A tyrosine, set on a helix between an arginine and a glutamate, marks the centre of this site on the MIF4G domain of the pre-mRNA-splicing factor cwc22 from Neurospora crassa. The binder is a nanobody. All structures and effects on binding described here are computed predictions, not laboratory measurements.

Target sequence: KKSVNGLVNKVNTANIKFVVPELFGENLIRGRGLFCQSLLKAQHASLPFTPIYACLAAICNTKLPQVGELLVKRLVLRFRKAFKRNDKAVCLSSTMFIAHLVNNQVVHEMIAAQILLLLLAKPTDDSVEIAVGLMREVGLFLEEMSPAIAHAVFDQFRNILHEADIDRRTQYMIEVLFQVRKDK

Starting nanobody: QVQLQESGGGLVQPGGSLRLSCAASGFTSDLGILSWVRQAPGEGREWVSDISLSTGRTFYADSVKGRFTIARDNVKNTLYLLMDSLKSDDTAVYYCARLDLRNADDLDDYDHWGQGTQVTVSS

Folding the sequences together gives this model.
């Protein structure tokens, strides 16, 4: 339990291949709650490391699907609670983690589509910012795997550009997102 | 090279009108903002208005909304600020500025500035 937390907190791109075998030396099926708790805490504390934490989760998920299932369930719940109470920071961190879990195929890309539709249904400056951030991380995967969904999401962003009451900063975030799409 | 050159400033009575021009060239990207920013004597810089290079959407500071109009002529590569119902508070040096949205950290992190044109509203 303390060694699982220690392994999660020390992981980086250079040592992940050594951390994984040590982690499988622990009983991860029984300890999956602690592992997921450690990942969620570490990711929230250091958002730029999200791809590393998602990669670690994906490797564990290949042998122990129960770990990935629990992590996704907890993330979705965390996002839903944060969205309901307008906690932007937790919305940003949880959707970022979900994006990288989708990119690593721990969870189906439909979850990202559902979150995007929720965020863009009644657009606000905060919900648009969260949606732009999610789309920047998962958009290439969506374009490749579900192009019809990606098209629908970008159509909604285009509608928001022309019709929604959003501030100047939010407007320009969407414009940058379209340029990032063009460059890919 | 991005090049910005303002013109059209001058002395005008309260209630009067002016049109500022900014010759703008040398952009390497269609992603960005062209802005009017003003600075009154002894004051900090105040954002006035901007226009998106990619969408043409415009925004205005509350202090000028309804009185000023920003417009862009893409053929001439010229940015305009049409200033109506001028007040003494509008007295300032007016700068044309460019923000490259790809490289900017903030919406006021302009990477190129013109020399400025003086607008004086005085009776």

Numbering is sequential along each chain, so any residue above 123 is the target's. Initially, binder Ile33, Phe59 and Leu107 surround target Tyr172, while binder Asp50 and Arg102 form salt bridges with target Arg168 and Asp183. Each mutant is compared with the parent sequence, the best nanobody so far.

The mutant p.Asp100Asn + p.Asn103Asp + p.Leu107Pro ranks far higher and becomes the parent sequence. In CDR3, positions 100 and 103, previously without lasting contacts, now hydrogen-bond through their backbones to target Tyr172. Pro107 keeps the leucine's packing on that ring but gives up target Arg168 and Arg169. The changes may together shape the loop around the tyrosine.

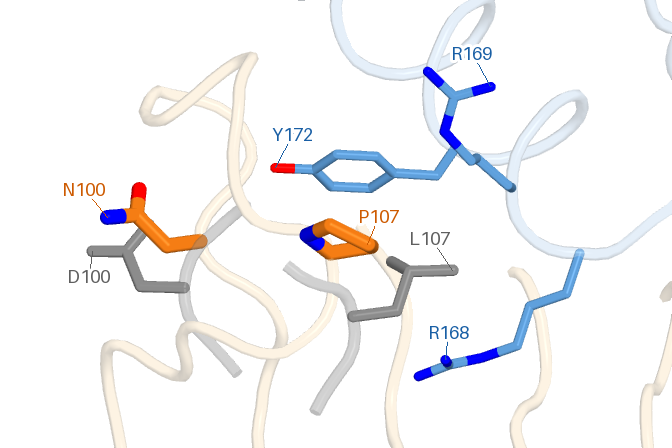
Changes p.Leu107Pro and p.Asp100Asn, with old side chains gray, new ones orange, and target Arg168, Arg169 and Tyr172 blue. Dashes in these pictures mark polar contacts in a single prediction; the discussion ignores those that don't recur across predictions.

With p.Leu31Phe + p.Ala104Pro + p.Asp106Asn, the design ranks lower. In CDR1, Phe31 retains target Phe178 but loses Gln179, and binder position 106 loses its backbone hydrogen bond to Tyr172. Position 104 remains peripheral. No single change can be blamed.

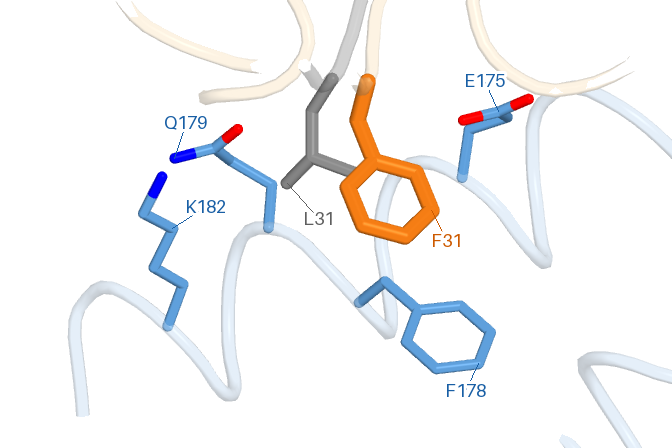
The p.Leu31Phe change beside target Phe178, Gln179 and Lys182.

Combining p.Thr55Ser + p.Asp106Asn leaves the rank about level, and the parent sequence stays. In CDR2, serine rests against target Leu161 and His162 as threonine does. Binder positions 100 and 106 lose backbone bonds to Tyr172, perhaps offsetting new hydrogen bonds from CDR2.

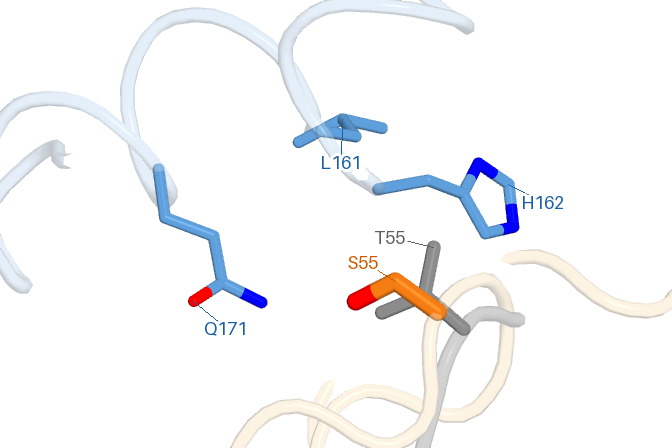
The p.Thr55Ser change beside target Leu161, His162 and Gln171.

The pair p.Leu31Phe + p.Thr55Ser ranks higher and is carried forward. Binder Phe31 reaches target Lys182 as well as Phe178 and Gln179, and Ser55 adds a hydrogen bond to the backbone of target Leu161. Binder Thr28 and Gly32 gain bonds to Lys182 and Glu175, respectively. A broader ring and a smaller hydroxyl side chain may jointly let both loops settle closer.

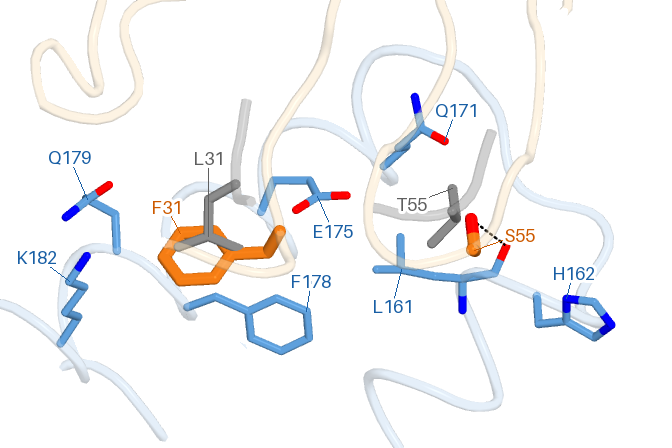
Changes p.Leu31Phe and p.Thr55Ser with target Leu161, His162, Phe178, Gln179 and Lys182.

A far lower rank follows p.Ser52His + p.Arg102His. The serine's hydrogen bond to target Glu175 and the arginine's salt bridge to Asp183 disappear, and the nanobody docks differently, with His52 against target Asn27 and Ile29. Histidine, shorter and mostly uncharged, is probably a poor substitute for arginine here.

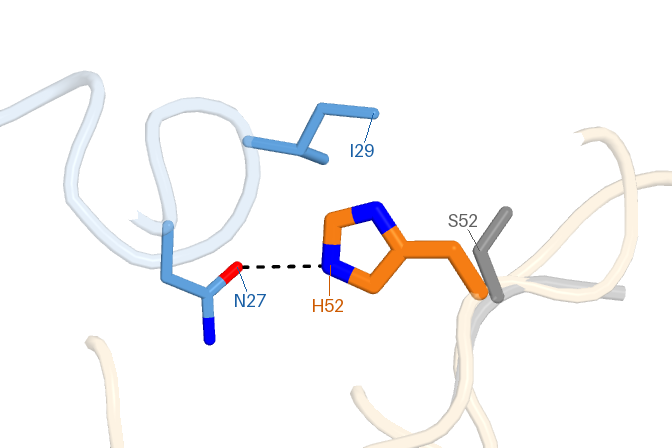
The p.Ser52His change near target Asn27 and Ile29, with the old binder laid onto the new pose.

The mutant p.Ser55Leu + p.Arg57Met ranks far lower and cannot be placed reliably on the target. In the parent sequence, binder Ser55 bonds to the backbone of target Leu161, and Arg57 to that of Leu161, His162 and Ala164. Neither hydrophobic side chain can donate such bonds, a plausible cause.

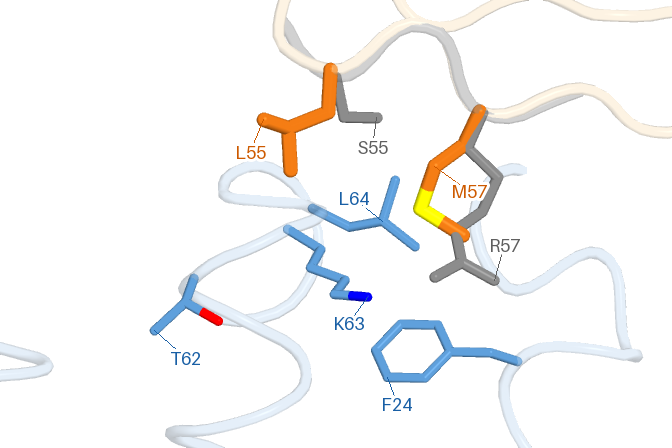
Changes p.Arg57Met and p.Ser55Leu near target Phe24, Lys63 and Leu64, with the old binder laid onto the new pose.

With p.Ala104Pro + p.Asp106Asn, the design ranks slightly higher, and both changes are kept. These positions only graze the target before and after, so their contacts do not explain the gain, although proline may stiffen CDR3. This design differs from the lower-ranked second mutant only by serine at binder position 55, which supports serine over threonine in this background.

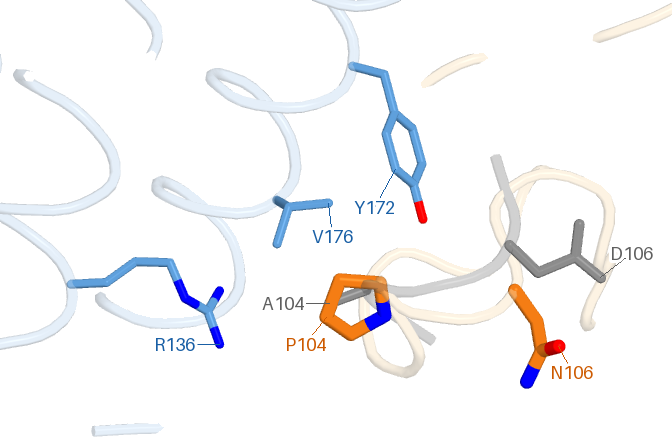
Changes p.Ala104Pro and p.Asp106Asn beside target Arg136, Tyr172 and Val176.

Introducing p.Ser55Thr + p.Leu101Pro sends the rank far lower, leaving no dependable binding arrangement. Binder Leu101 ordinarily lies across target Tyr172, Glu175, Val176 and Gln179. Since earlier designs accommodate Thr55, proline is the likelier cause, as it shortens the side chain's reach and constrains the backbone.

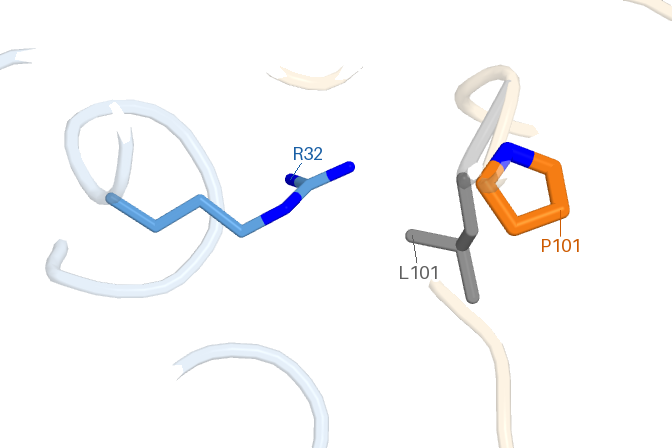
The p.Leu101Pro change near target Arg32, with the old binder laid onto the new pose.

The triple mutant p.Arg57Tyr + p.Phe59Gln + p.Leu101Tyr ranks lower. The nanobody shifts, and its Tyr57 bonds to target Arg168 instead of the backbone of Leu161, Ala164 and Ile166. Binder Gln59 loses the phenylalanine's packing on Asp167 and Arg168, while Tyr101 meets only target Met173. The new contacts apparently fail to replace the old.

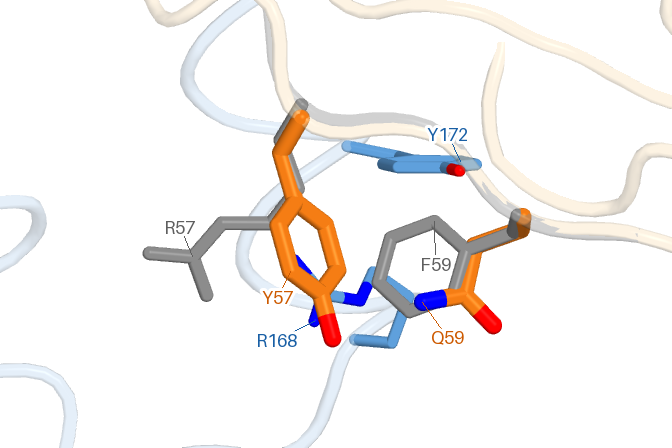
Changes p.Arg57Tyr and p.Phe59Gln near target Arg168 and Tyr172, with the old binder laid onto the new pose.

For p.Ser29Trp + p.Ser52His, the rank is lower. Binder His52 preserves the bond to target Glu175 and leans on Gln171, but Trp29 finds no stable partner, and both it and binder Thr28 lose hydrogen bonds to Lys182. Small polar residues seem better suited to that lysine.

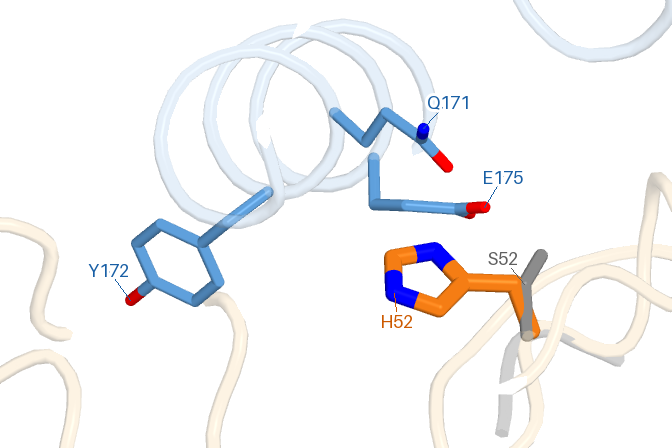
The p.Ser52His change beside target Gln171, Tyr172 and Glu175.

The combination p.Phe31Leu + p.Arg102Glu ranks far lower, and its placement is uncertain. It removes the ring lying on target Phe178 and puts a negative charge where arginine paired with Asp183. Charge repulsion is a reasonable suspect, since earlier designs dock with binder Leu31.

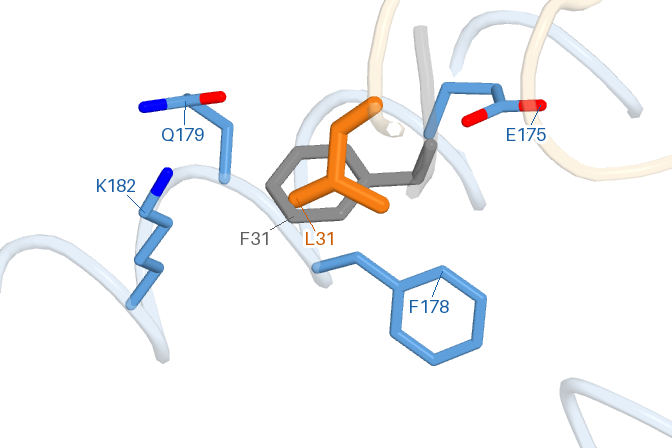
The p.Phe31Leu change with target Glu175, Phe178, Gln179 and Lys182.

With p.Gly32Arg + p.Ser55Tyr, the nanobody ranks far lower. Its Tyr55 still rests on target Leu161 and His162, but its Arg32 lacks the glycine's backbone bond to Glu175, and its Thr28 no longer bonds to Lys182. One or both positions may have little room for bulk.

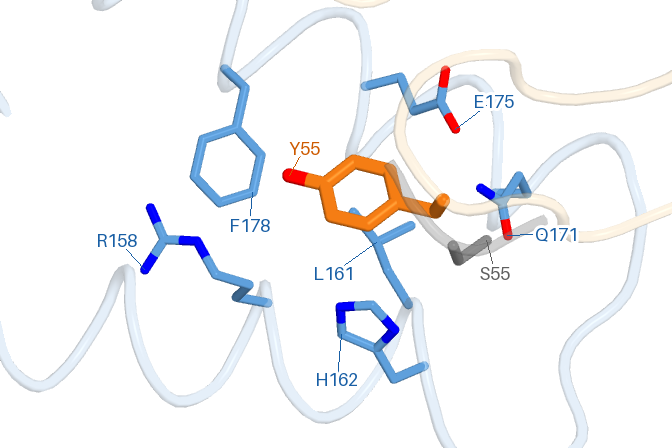
The p.Ser55Tyr change among target Arg158, Leu161, His162 and Glu175.

The mutant p.Arg98Thr + p.Pro104Met ranks lower. Methionine packs against target Arg136, Met173 and Val176, a patch that proline hardly reaches, while binder position 98 loses a marginal contact with Gln179. Hydrogen bonds from binder Thr28, Ser54 and Arg57 are also lost, which may outweigh the added packing.

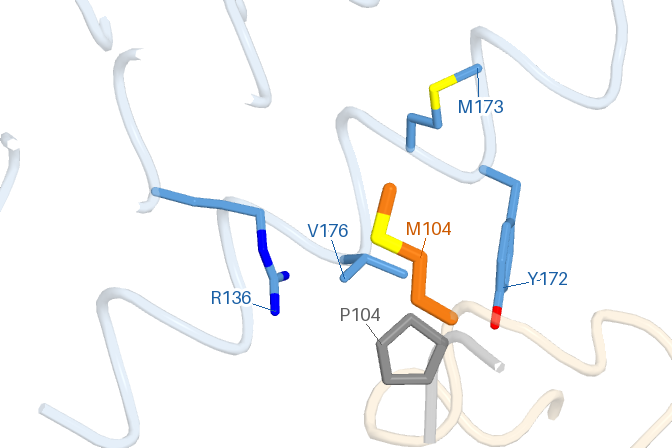
The p.Pro104Met change beside target Arg136, Met173 and Val176.

Pairing p.Gly32Ser + p.Pro104Ile gives a far lower rank and no trustworthy complex. In the parent sequence, the glycine backbone bonds to target Glu175 and the proline merely brushes the surface. Both residues have unusual backbone preferences, so altered loop shape is a possible explanation.

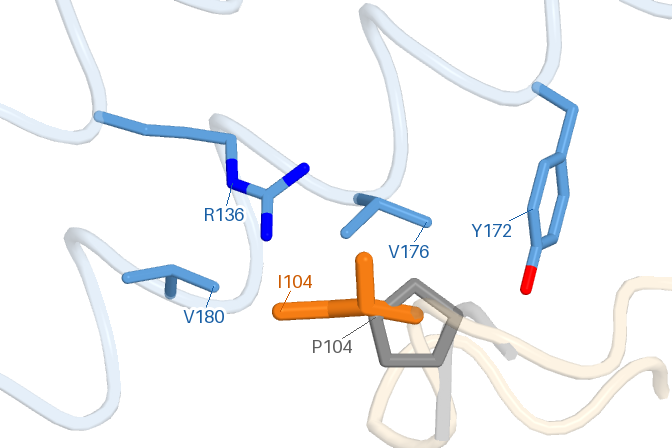
The p.Pro104Ile change with target Arg136, Tyr172, Val176 and Val180.

The reversion p.Phe31Leu + p.Ser55Thr ranks lower. Both side chains keep their packing partners, yet binder Thr28 and Gly32 lose their bonds to target Lys182 and Glu175. This mirrors the forward changes and suggests that the Phe31 and Ser55 pair helps to position CDR1.

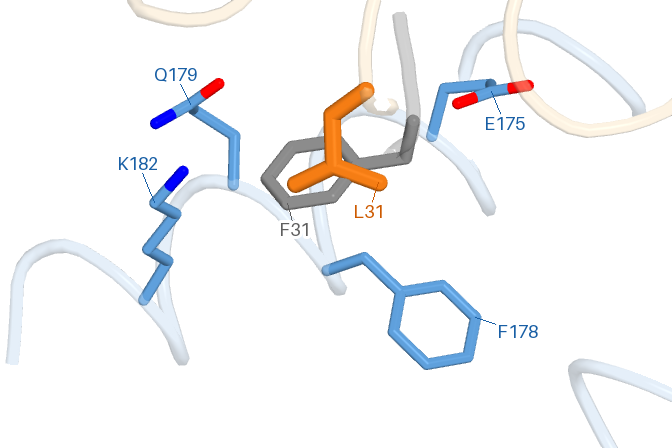
The p.Phe31Leu change beside target Phe178, Gln179 and Lys182.

A far lower rank results from p.Arg57Met + p.Leu101Val. The nanobody moves to another surface, with its Met57 on target Phe24, Lys63 and Leu64 and its Val101 at target Arg32 and Gln66. Losing the arginine's bonds to the target backbone together with the leucine's reach along the helix probably removes too much anchoring.

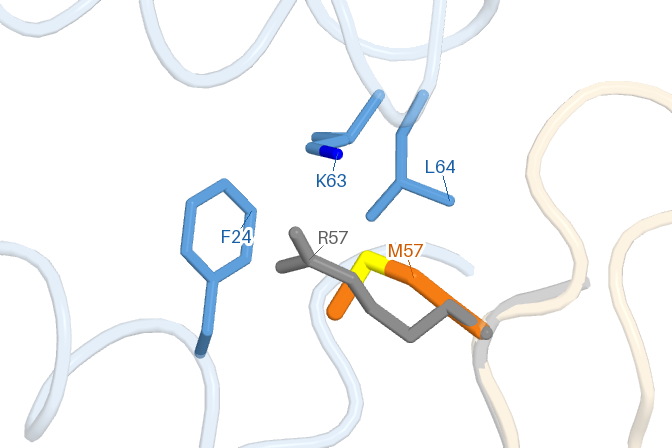
The p.Arg57Met change near target Phe24, Lys63 and Leu64, with the old binder laid onto the new pose.

The best design overall is therefore the seventh mutant, carrying p.Leu31Phe + p.Thr55Ser + p.Asp100Asn + p.Asn103Asp + p.Ala104Pro + p.Asp106Asn + p.Leu107Pro. It ranks far higher than the starting nanobody, and its interface is predicted with moderate confidence.

Final sequence: QVQLQESGGGLVQPGGSLRLSCAASGFTSDFGILSWVRQAPGEGREWVSDISLSSGRTFYADSVKGRFTIARDNVKNTLYLLMDSLKSDDTAVYYCARLNLRDPDNPDDYDHWGQGTQVTVSS

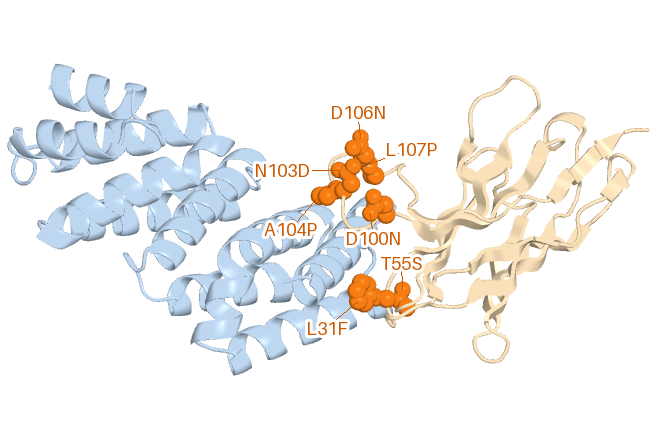
The whole final complex, with the target pale blue, the binder pale orange and side chains that differ from the start as orange spheres.

The predictions favour a binder that encloses target Tyr172 with nonpolar side chains, here Ile33, Leu99, Leu101 and Pro107, and meets the surrounding charges with complementary partners. Binder Asp50 pairs with target Arg168, which binder Trp47 and Phe59 also cover, and binder Arg102 pairs with Asp183. Small hydroxyl residues suit binder positions 52 and 54, facing Glu175, and 28 and 29, facing Lys182. At the edges, the preferred binder has Arg57 donating hydrogen bonds to the target backbone, and Phe31 on target Phe178 in combination with Ser55 beside target Leu161.

The predictions disfavour mutants that replace binder Arg57, Leu101 or Arg102, add a side chain at Gly32, or put large residues at positions 29, 55 or 104. Because those changes all come in combinations, each individual warning remains an inference. Across the series, extra packing is not expected to strengthen binding when it costs the hydrogen bonds that hold the loops against this site.